Biochemist: The target is a WLM domain-containing protein from Phytophthora, possibly just one domain of it.

Target sequence: MTAFAIAEIKALVRQPQRVQAQQLLERLAAAVLPILTRRRFHVRRLHEFFPKDGALLGMNVNRGAKIYVRLRLKHAPDTFYPYEALLETLLHELTHMVHGPHNEAFYTYLEELKAEMESLMVRGLVGEEGAKFADAGTGQRLGGSRVSAPARVAAVLAAKRREQYTSLLGGKINHRLG

Starting 75-residue minibinder: EEEYEFDEEELRNADRIFSLADLLESIRRRRRRLARGESSGAFARRWFPAMKEAFRLALGDDEADELEEEAEEEQ

In silico complex, binder last:
């Protein structure tokens, strides 16, 4: 264990596939440990959360006292997000160790972390760890489905999520407007 | 013995969150990097399909379809 290893890694215990959820979090923690070490980031807790707002994907509390990551689809808690999306969430929250607002400095730093992560993954793809590293994100019902009646419900929920995000972000949404 | 979900007080730190809107911004920025010739490896190829699927399930098909078209042009 290094001085920058995450001290507590916990998945939710009342959700299905909790062992796999725990393994996902541990895999994420191991993947970013070189970044934590090089940048001297102290992250104490890495916890799964499952907020009712399905658009909320991650949160960093008190600069690493606790990082929350959503692992599962809101309406299908047996289904995990793809590993790459989970890793994106975690790298985004690690960027919040240094930058609060989502400005150009924030995204420049995030791209540096992403480039470093890609380099580490290429080395893992050469070795035995790369094969195991890729495995956890593929065993879920990841395939998208176009839904008919739920599509109308999903559209309503998406609009409500945008409204909630506007309120949370002080009236700004940074996604492409239609 | 209940695993905590999260504290509502913690949510009030909104500038330290990752949302679907932030995911969309990340996708746009990565597309711009690729357009400038800053190619990504296998990780970027897996990221776009994964993020499109997450976005489709959360927001609905119309916005996910737009992301899908943009991401597929990265291949």

How does the binder sit?

Structural biologist: Every structure and binding effect here is a computed prediction, not a measurement. The binder's short strand runs alongside the target's, with backbone hydrogen bonds from binder R16, F18 and L20 to target N60, L57/G58 and A55, respectively. Before it, binder F6 rests on target F49, P51, M59 and Y68. In the second helix, binder D22 hydrogen-bonds to target H102, while arginines pair with target E104, E111 and E118. The third helix lies across target Y81, P82, E84 and E88.

Biochemist: What does R16H/F18S do to the binder?

Structural biologist: This mutant is a poorer predicted binder, so the starting design remains the incumbent. Both positions keep their backbone bonds, and H16 still touches target H96. Serine at 18 adds hydrogen bonds but gives up the ring's packing on target L57, G58, E88 and T89. Lost bulk may matter, though either substitution could be responsible.

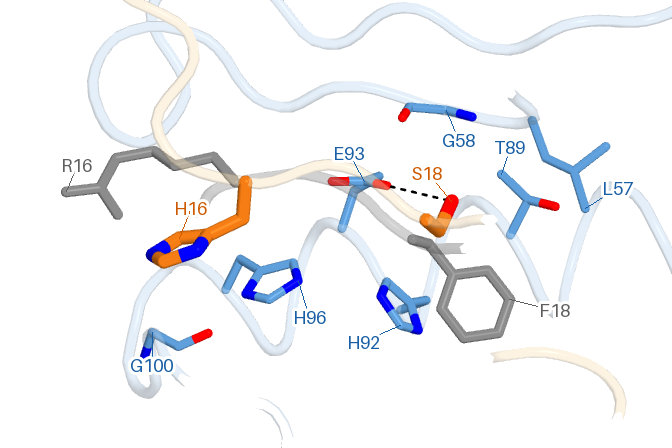
R16H/F18S near target L57, H92 and H96, with old side chains gray, new ones orange and target residues blue. Each close-up shows one of several predicted models, with close polar atoms joined by dashes; the description keeps to bonds found in a majority of the models.

Biochemist: And S39M/G41S?

Structural biologist: It is a better predicted binder and becomes the incumbent, so both substitutions carry forward. Neither position, in a loop and the third helix, holds a steady target contact before or after. The pose shifts, but the contacts don't explain the gain.

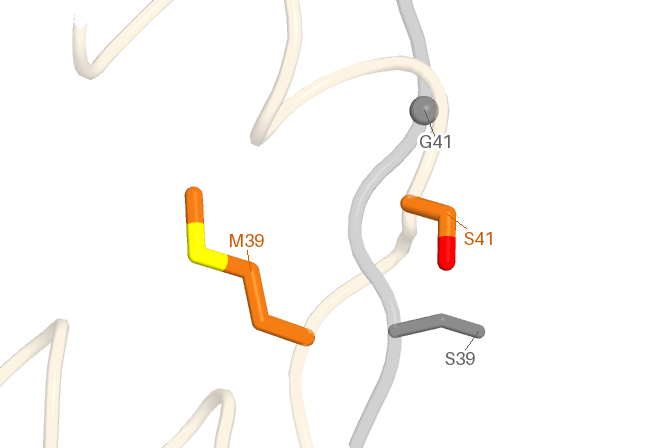
S39M/G41S, with no target residue near enough to draw.

Biochemist: What about E5S/S19H?

Structural biologist: That gives a poorer predicted binder, and we drop it. In the opening loop, S5 trades a faint touch on target L12 for packing on F49 and a hydrogen bond to the F50 backbone. On the strand, H19 settles against target A55, which serine only grazed. Evidently, added contacts need not improve a design.

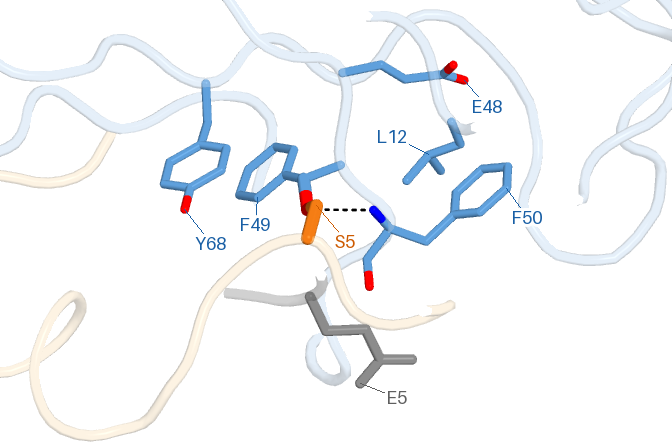
E5S near target L12, F49 and F50, with the old binder overlaid on the new pose.

Biochemist: How does E25R/F43A compare?

Structural biologist: Predicted binding is about level, and the incumbent stays. R25 loses most of the glutamate's contact with target Y107, and A43 gives up the ring's packing on target E118, M121 and V122. New contacts elsewhere, including binder D65 with target K74, may compensate.

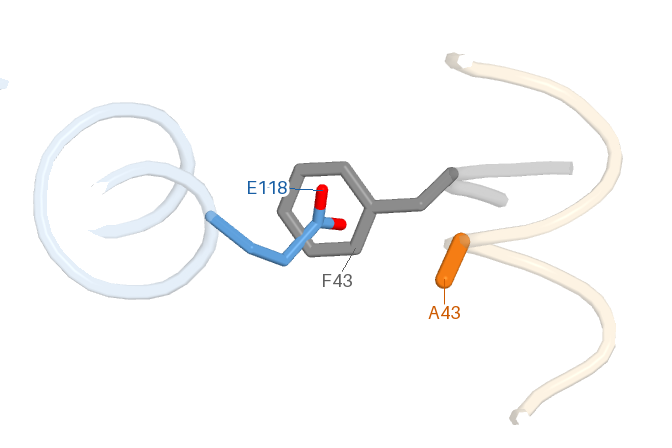
F43A beside target E118, with the old binder overlaid on the new pose.

Biochemist: And E1M/R16N?

Structural biologist: Neither a better nor a poorer predicted binder, so it isn't kept. Position 1 has no lasting contact either way. N16 retains the backbone bond to target N60 and both packs against and hydrogen-bonds to H96, suggesting that arginine's length and charge are dispensable.

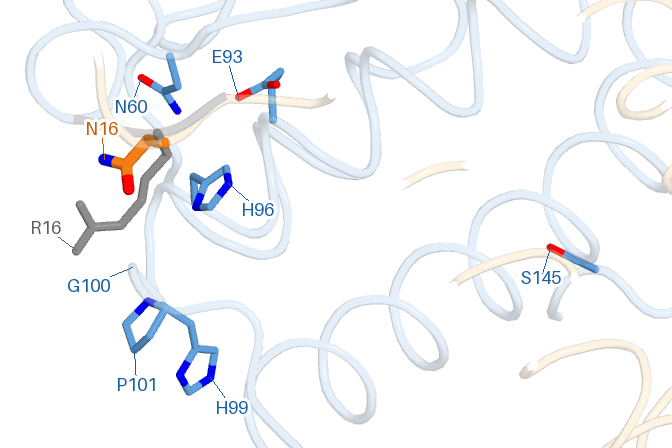
R16N near target N60, H96 and G100.

Biochemist: What happens with F18Q/A50L?

Structural biologist: The mutant ties with the incumbent in predicted binding and is set aside. Q18 loses packing on target L57 and G58, but keeps the backbone bonds, still lies against T89 and H92, and hydrogen-bonds to T89. Glutamine may fill enough space to stand in for the ring. L50 touches target P82 and E84, as alanine did.

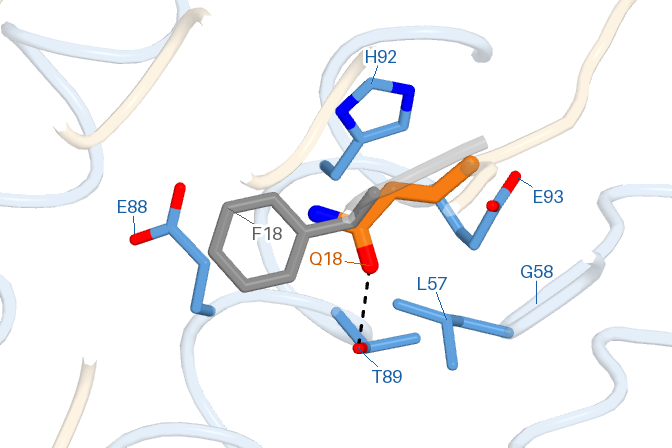
F18Q among target L57, G58, T89 and H92.

Biochemist: What of R16I/M51I?

Structural biologist: It is a far poorer predicted binder, and is discarded. I16 keeps its contacts with target N60 and H96 and adds G100. In the third helix, I51 moves from target E84 and A85 to A85 and E88, and binder I17 loses its backbone bond to target H92. Branched isoleucine may fit less well than flexible methionine, but a hydrophobic residue at 16 could also be costly.

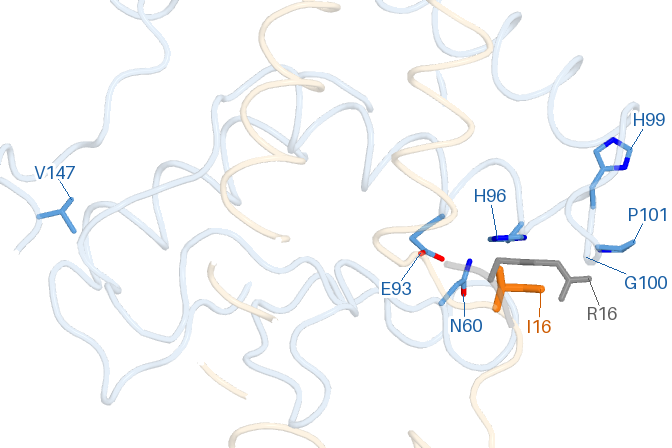
R16I near target N60, H96 and G100.

Biochemist: And F55I/G60S, both in the third helix?

Structural biologist: Predicted binding is essentially unchanged, as is the incumbent. Neither position engages the target steadily, with old or new side chains. The shifted pose brings binder D62 into a salt bridge with target R161, without net benefit.

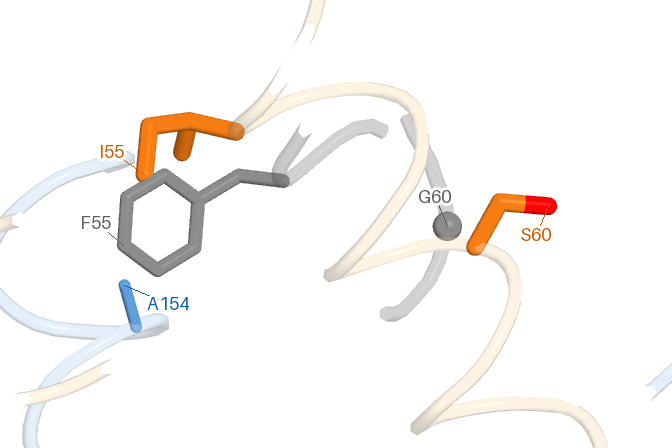
F55I/G60S with target A154, the old binder overlaid on the new pose.

Biochemist: How does F6L/R16D fare?

Structural biologist: We get a poorer predicted binder and leave it behind. L6 still reaches target F49, M59 and Y68 but loses P51, perhaps because a flat ring stacks better on proline. D16 keeps the backbone bond to target N60 and hydrogen-bonds to H96. The lost packing is a plausible cause, though the aspartate cannot be excluded.

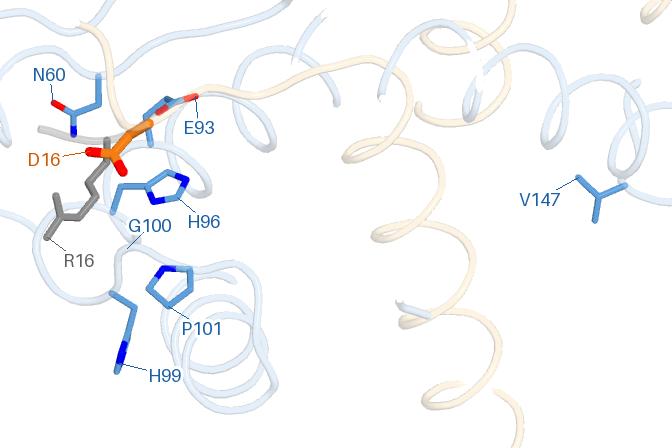
R16D near target N60, E93 and H96.

Biochemist: What about E3Q/I17Y?

Structural biologist: It is a comparable predicted binder, so the incumbent holds. Q3 loses the hydrogen bond to target Q15. Y17 packs on target L56 and M59 as isoleucine did, and its backbone bonds to H92 and H96 now extend to H102. This strand position seems to have room for a ring.

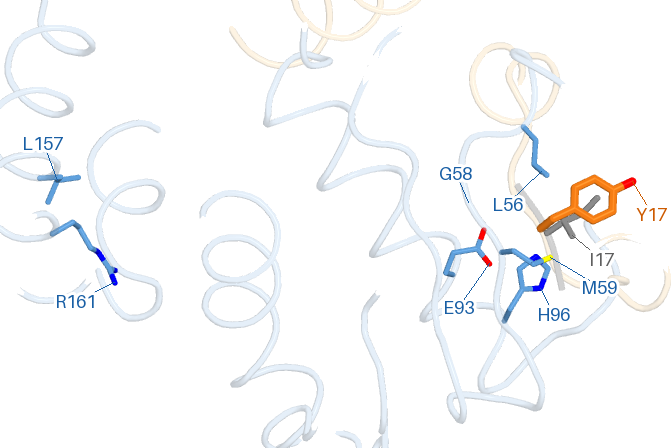
I17Y beside target L56, M59 and H96.

Biochemist: And D22N/R33T?

Structural biologist: This is a much poorer predicted binder and goes no further. Binder D22 packed on target H92 and hydrogen-bonded to H102, while binder R33 formed a salt bridge with target E111. Both second-helix charges are removed, and either might be an anchor. The mutant has no reliable pose, so its contacts cannot be described.

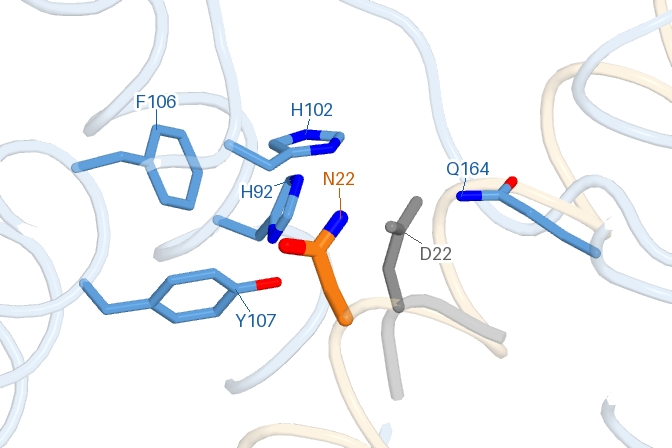
D22N near target H92 and H102, with the mutant overlaid on the incumbent's pose.

Biochemist: What does L11R/L67V do?

Structural biologist: It makes a better predicted binder, and the new incumbent carries both substitutions along with S39M/G41S. Binder L11 only brushed target M59, and neither R11 nor either residue at 67 has a steady contact. In the shifted pose, binder R46 hydrogen-bonds to the target's F133 backbone, and binder D62 and D65 form salt bridges with target R161 and K74. The benefit may be indirect, although each bridge has also appeared without an improvement.

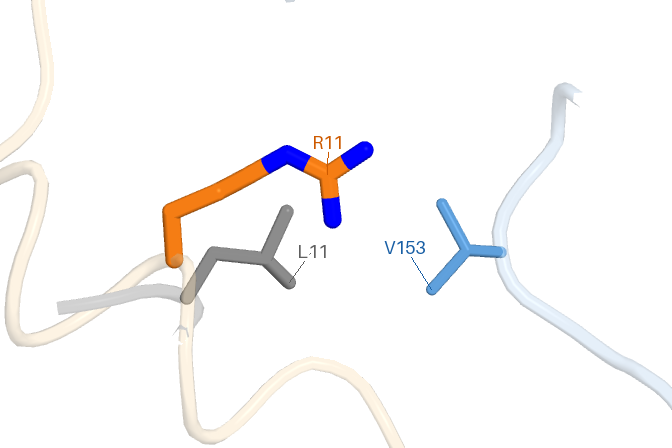
L11R with target V153, the old binder overlaid on the new pose.

Biochemist: How does E2S/R16E compare with that?

Structural biologist: Predicted binding is much the same, and the pair isn't adopted. S2 loses only fleeting contacts. E16 keeps the backbone bond to target N60 and replaces a like-charge encounter with target R63 by a salt bridge. Losses elsewhere, including binder R46's bond to target F133, may offset that attraction.

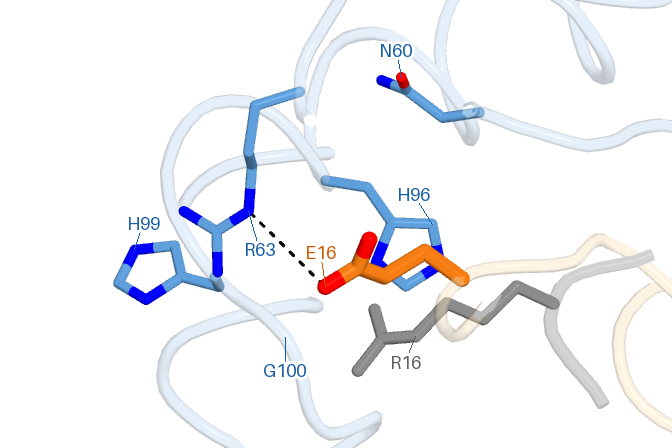
R16E near target N60, R63 and H96.

Biochemist: And E3F/M51P?

Structural biologist: The result is a far poorer predicted binder, which we discard. F3 exchanges the hydrogen bond to target Q15 for packing on R14. P51 loses methionine's contacts with target E84, A85 and E88, and binder R46 leaves target F133. Proline disrupts helices, and E3Q tolerated losing the Q15 bond, so I suspect position 51, without proof.

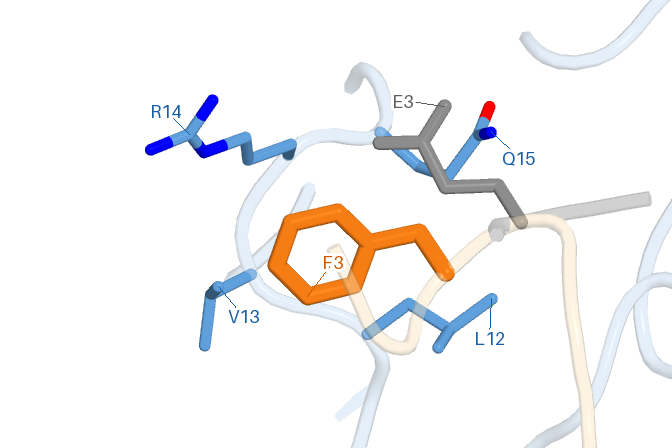
E3F near target R14 and Q15.

Biochemist: What about E3T/E25L?

Structural biologist: A poorer predicted binder, so the incumbent stands. T3 loses the bond to target Q15, and L25 scarcely reaches target Y107. Similar losses were tolerated earlier, so changes elsewhere may matter more: binder E10 loses its bonds to target K66 and Y68, and binder D22 its bond to target H102.

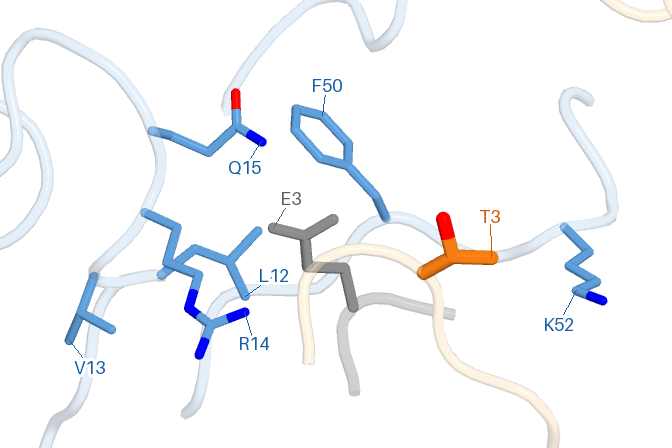
E3T near target Q15 and F50.

Biochemist: And R46I/E53V?

Structural biologist: This mutant is a much poorer predicted binder and is not retained. Isoleucine's side chain cannot hydrogen-bond to the target's F133 backbone, and packs instead on target E84, A154, L157 and A158. V53 keeps target P82 and adds Y165. Meanwhile binder M51 loses target E84 and A85, so the new hydrophobic contacts may come at the cost of the helix's seating.

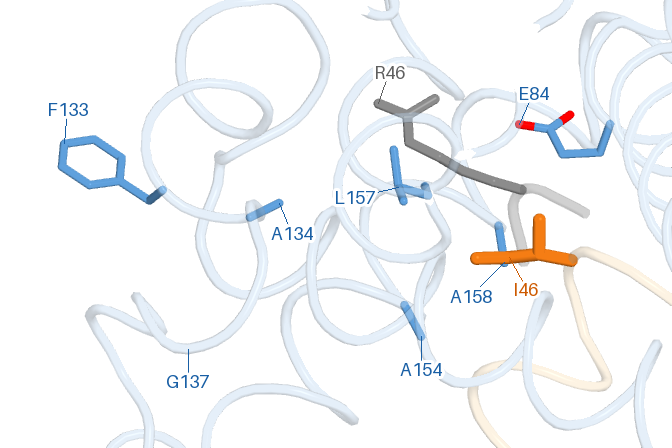
R46I among target E84, F133, A154 and L157.

Biochemist: Which design comes out best overall?

Structural biologist: The one carrying L11R/S39M/G41S/L67V. It is a far better predicted binder than the start, with a confidently modelled interface, though none of those substituted residues steadily touches the target.

Final sequence: EEEYEFDEEERRNADRIFSLADLLESIRRRRRRLARGEMSSAFARRWFPAMKEAFRLALGDDEADEVEEEAEEEQ

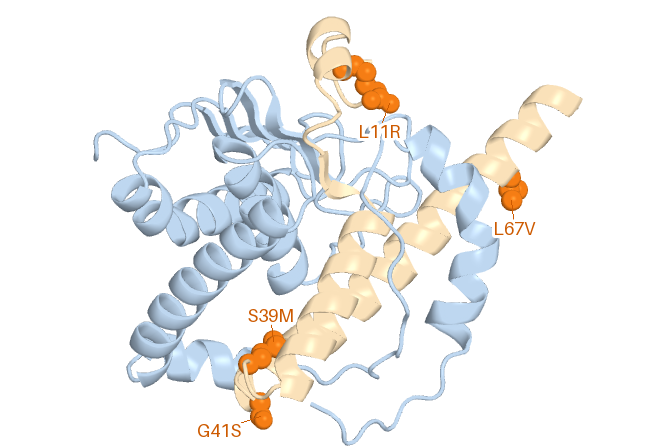
The whole final complex, with the target pale blue, the binder pale orange and side chains that differ from the start as orange spheres.

Biochemist: So what does this target want from a binder?

Structural biologist: The predictions favor backbone pairing from binder positions 16 to 20 along target A55 to N60. Position 16 accepts arginine, asparagine or glutamate, 17 isoleucine or tyrosine, and 18 phenylalanine or glutamine.

Around that strand, they favor an aromatic ring at binder position 6 against target F49 and P51, acidic E10 facing target K66, and D22 facing target H102. Binder arginines 29, 30 and 33 complement the acidic patch of target E104, E111 and E118. The third helix seems best seated with flexible M51 against target E84, A85 and E88, R46 reaching target F133, and aspartates 61, 62 and 65 meeting target R70, R161 and K74.

They argue against replacing M51 with isoleucine or proline, neutralizing 22 and 33 together, making 46 and 53 both hydrophobic, or shrinking 6 to leucine or 18 to serine. Since substitutions came in pairs, blame on any single position is an inference. Positions outside the interface also deserve attention, because that is where the predicted gains arose.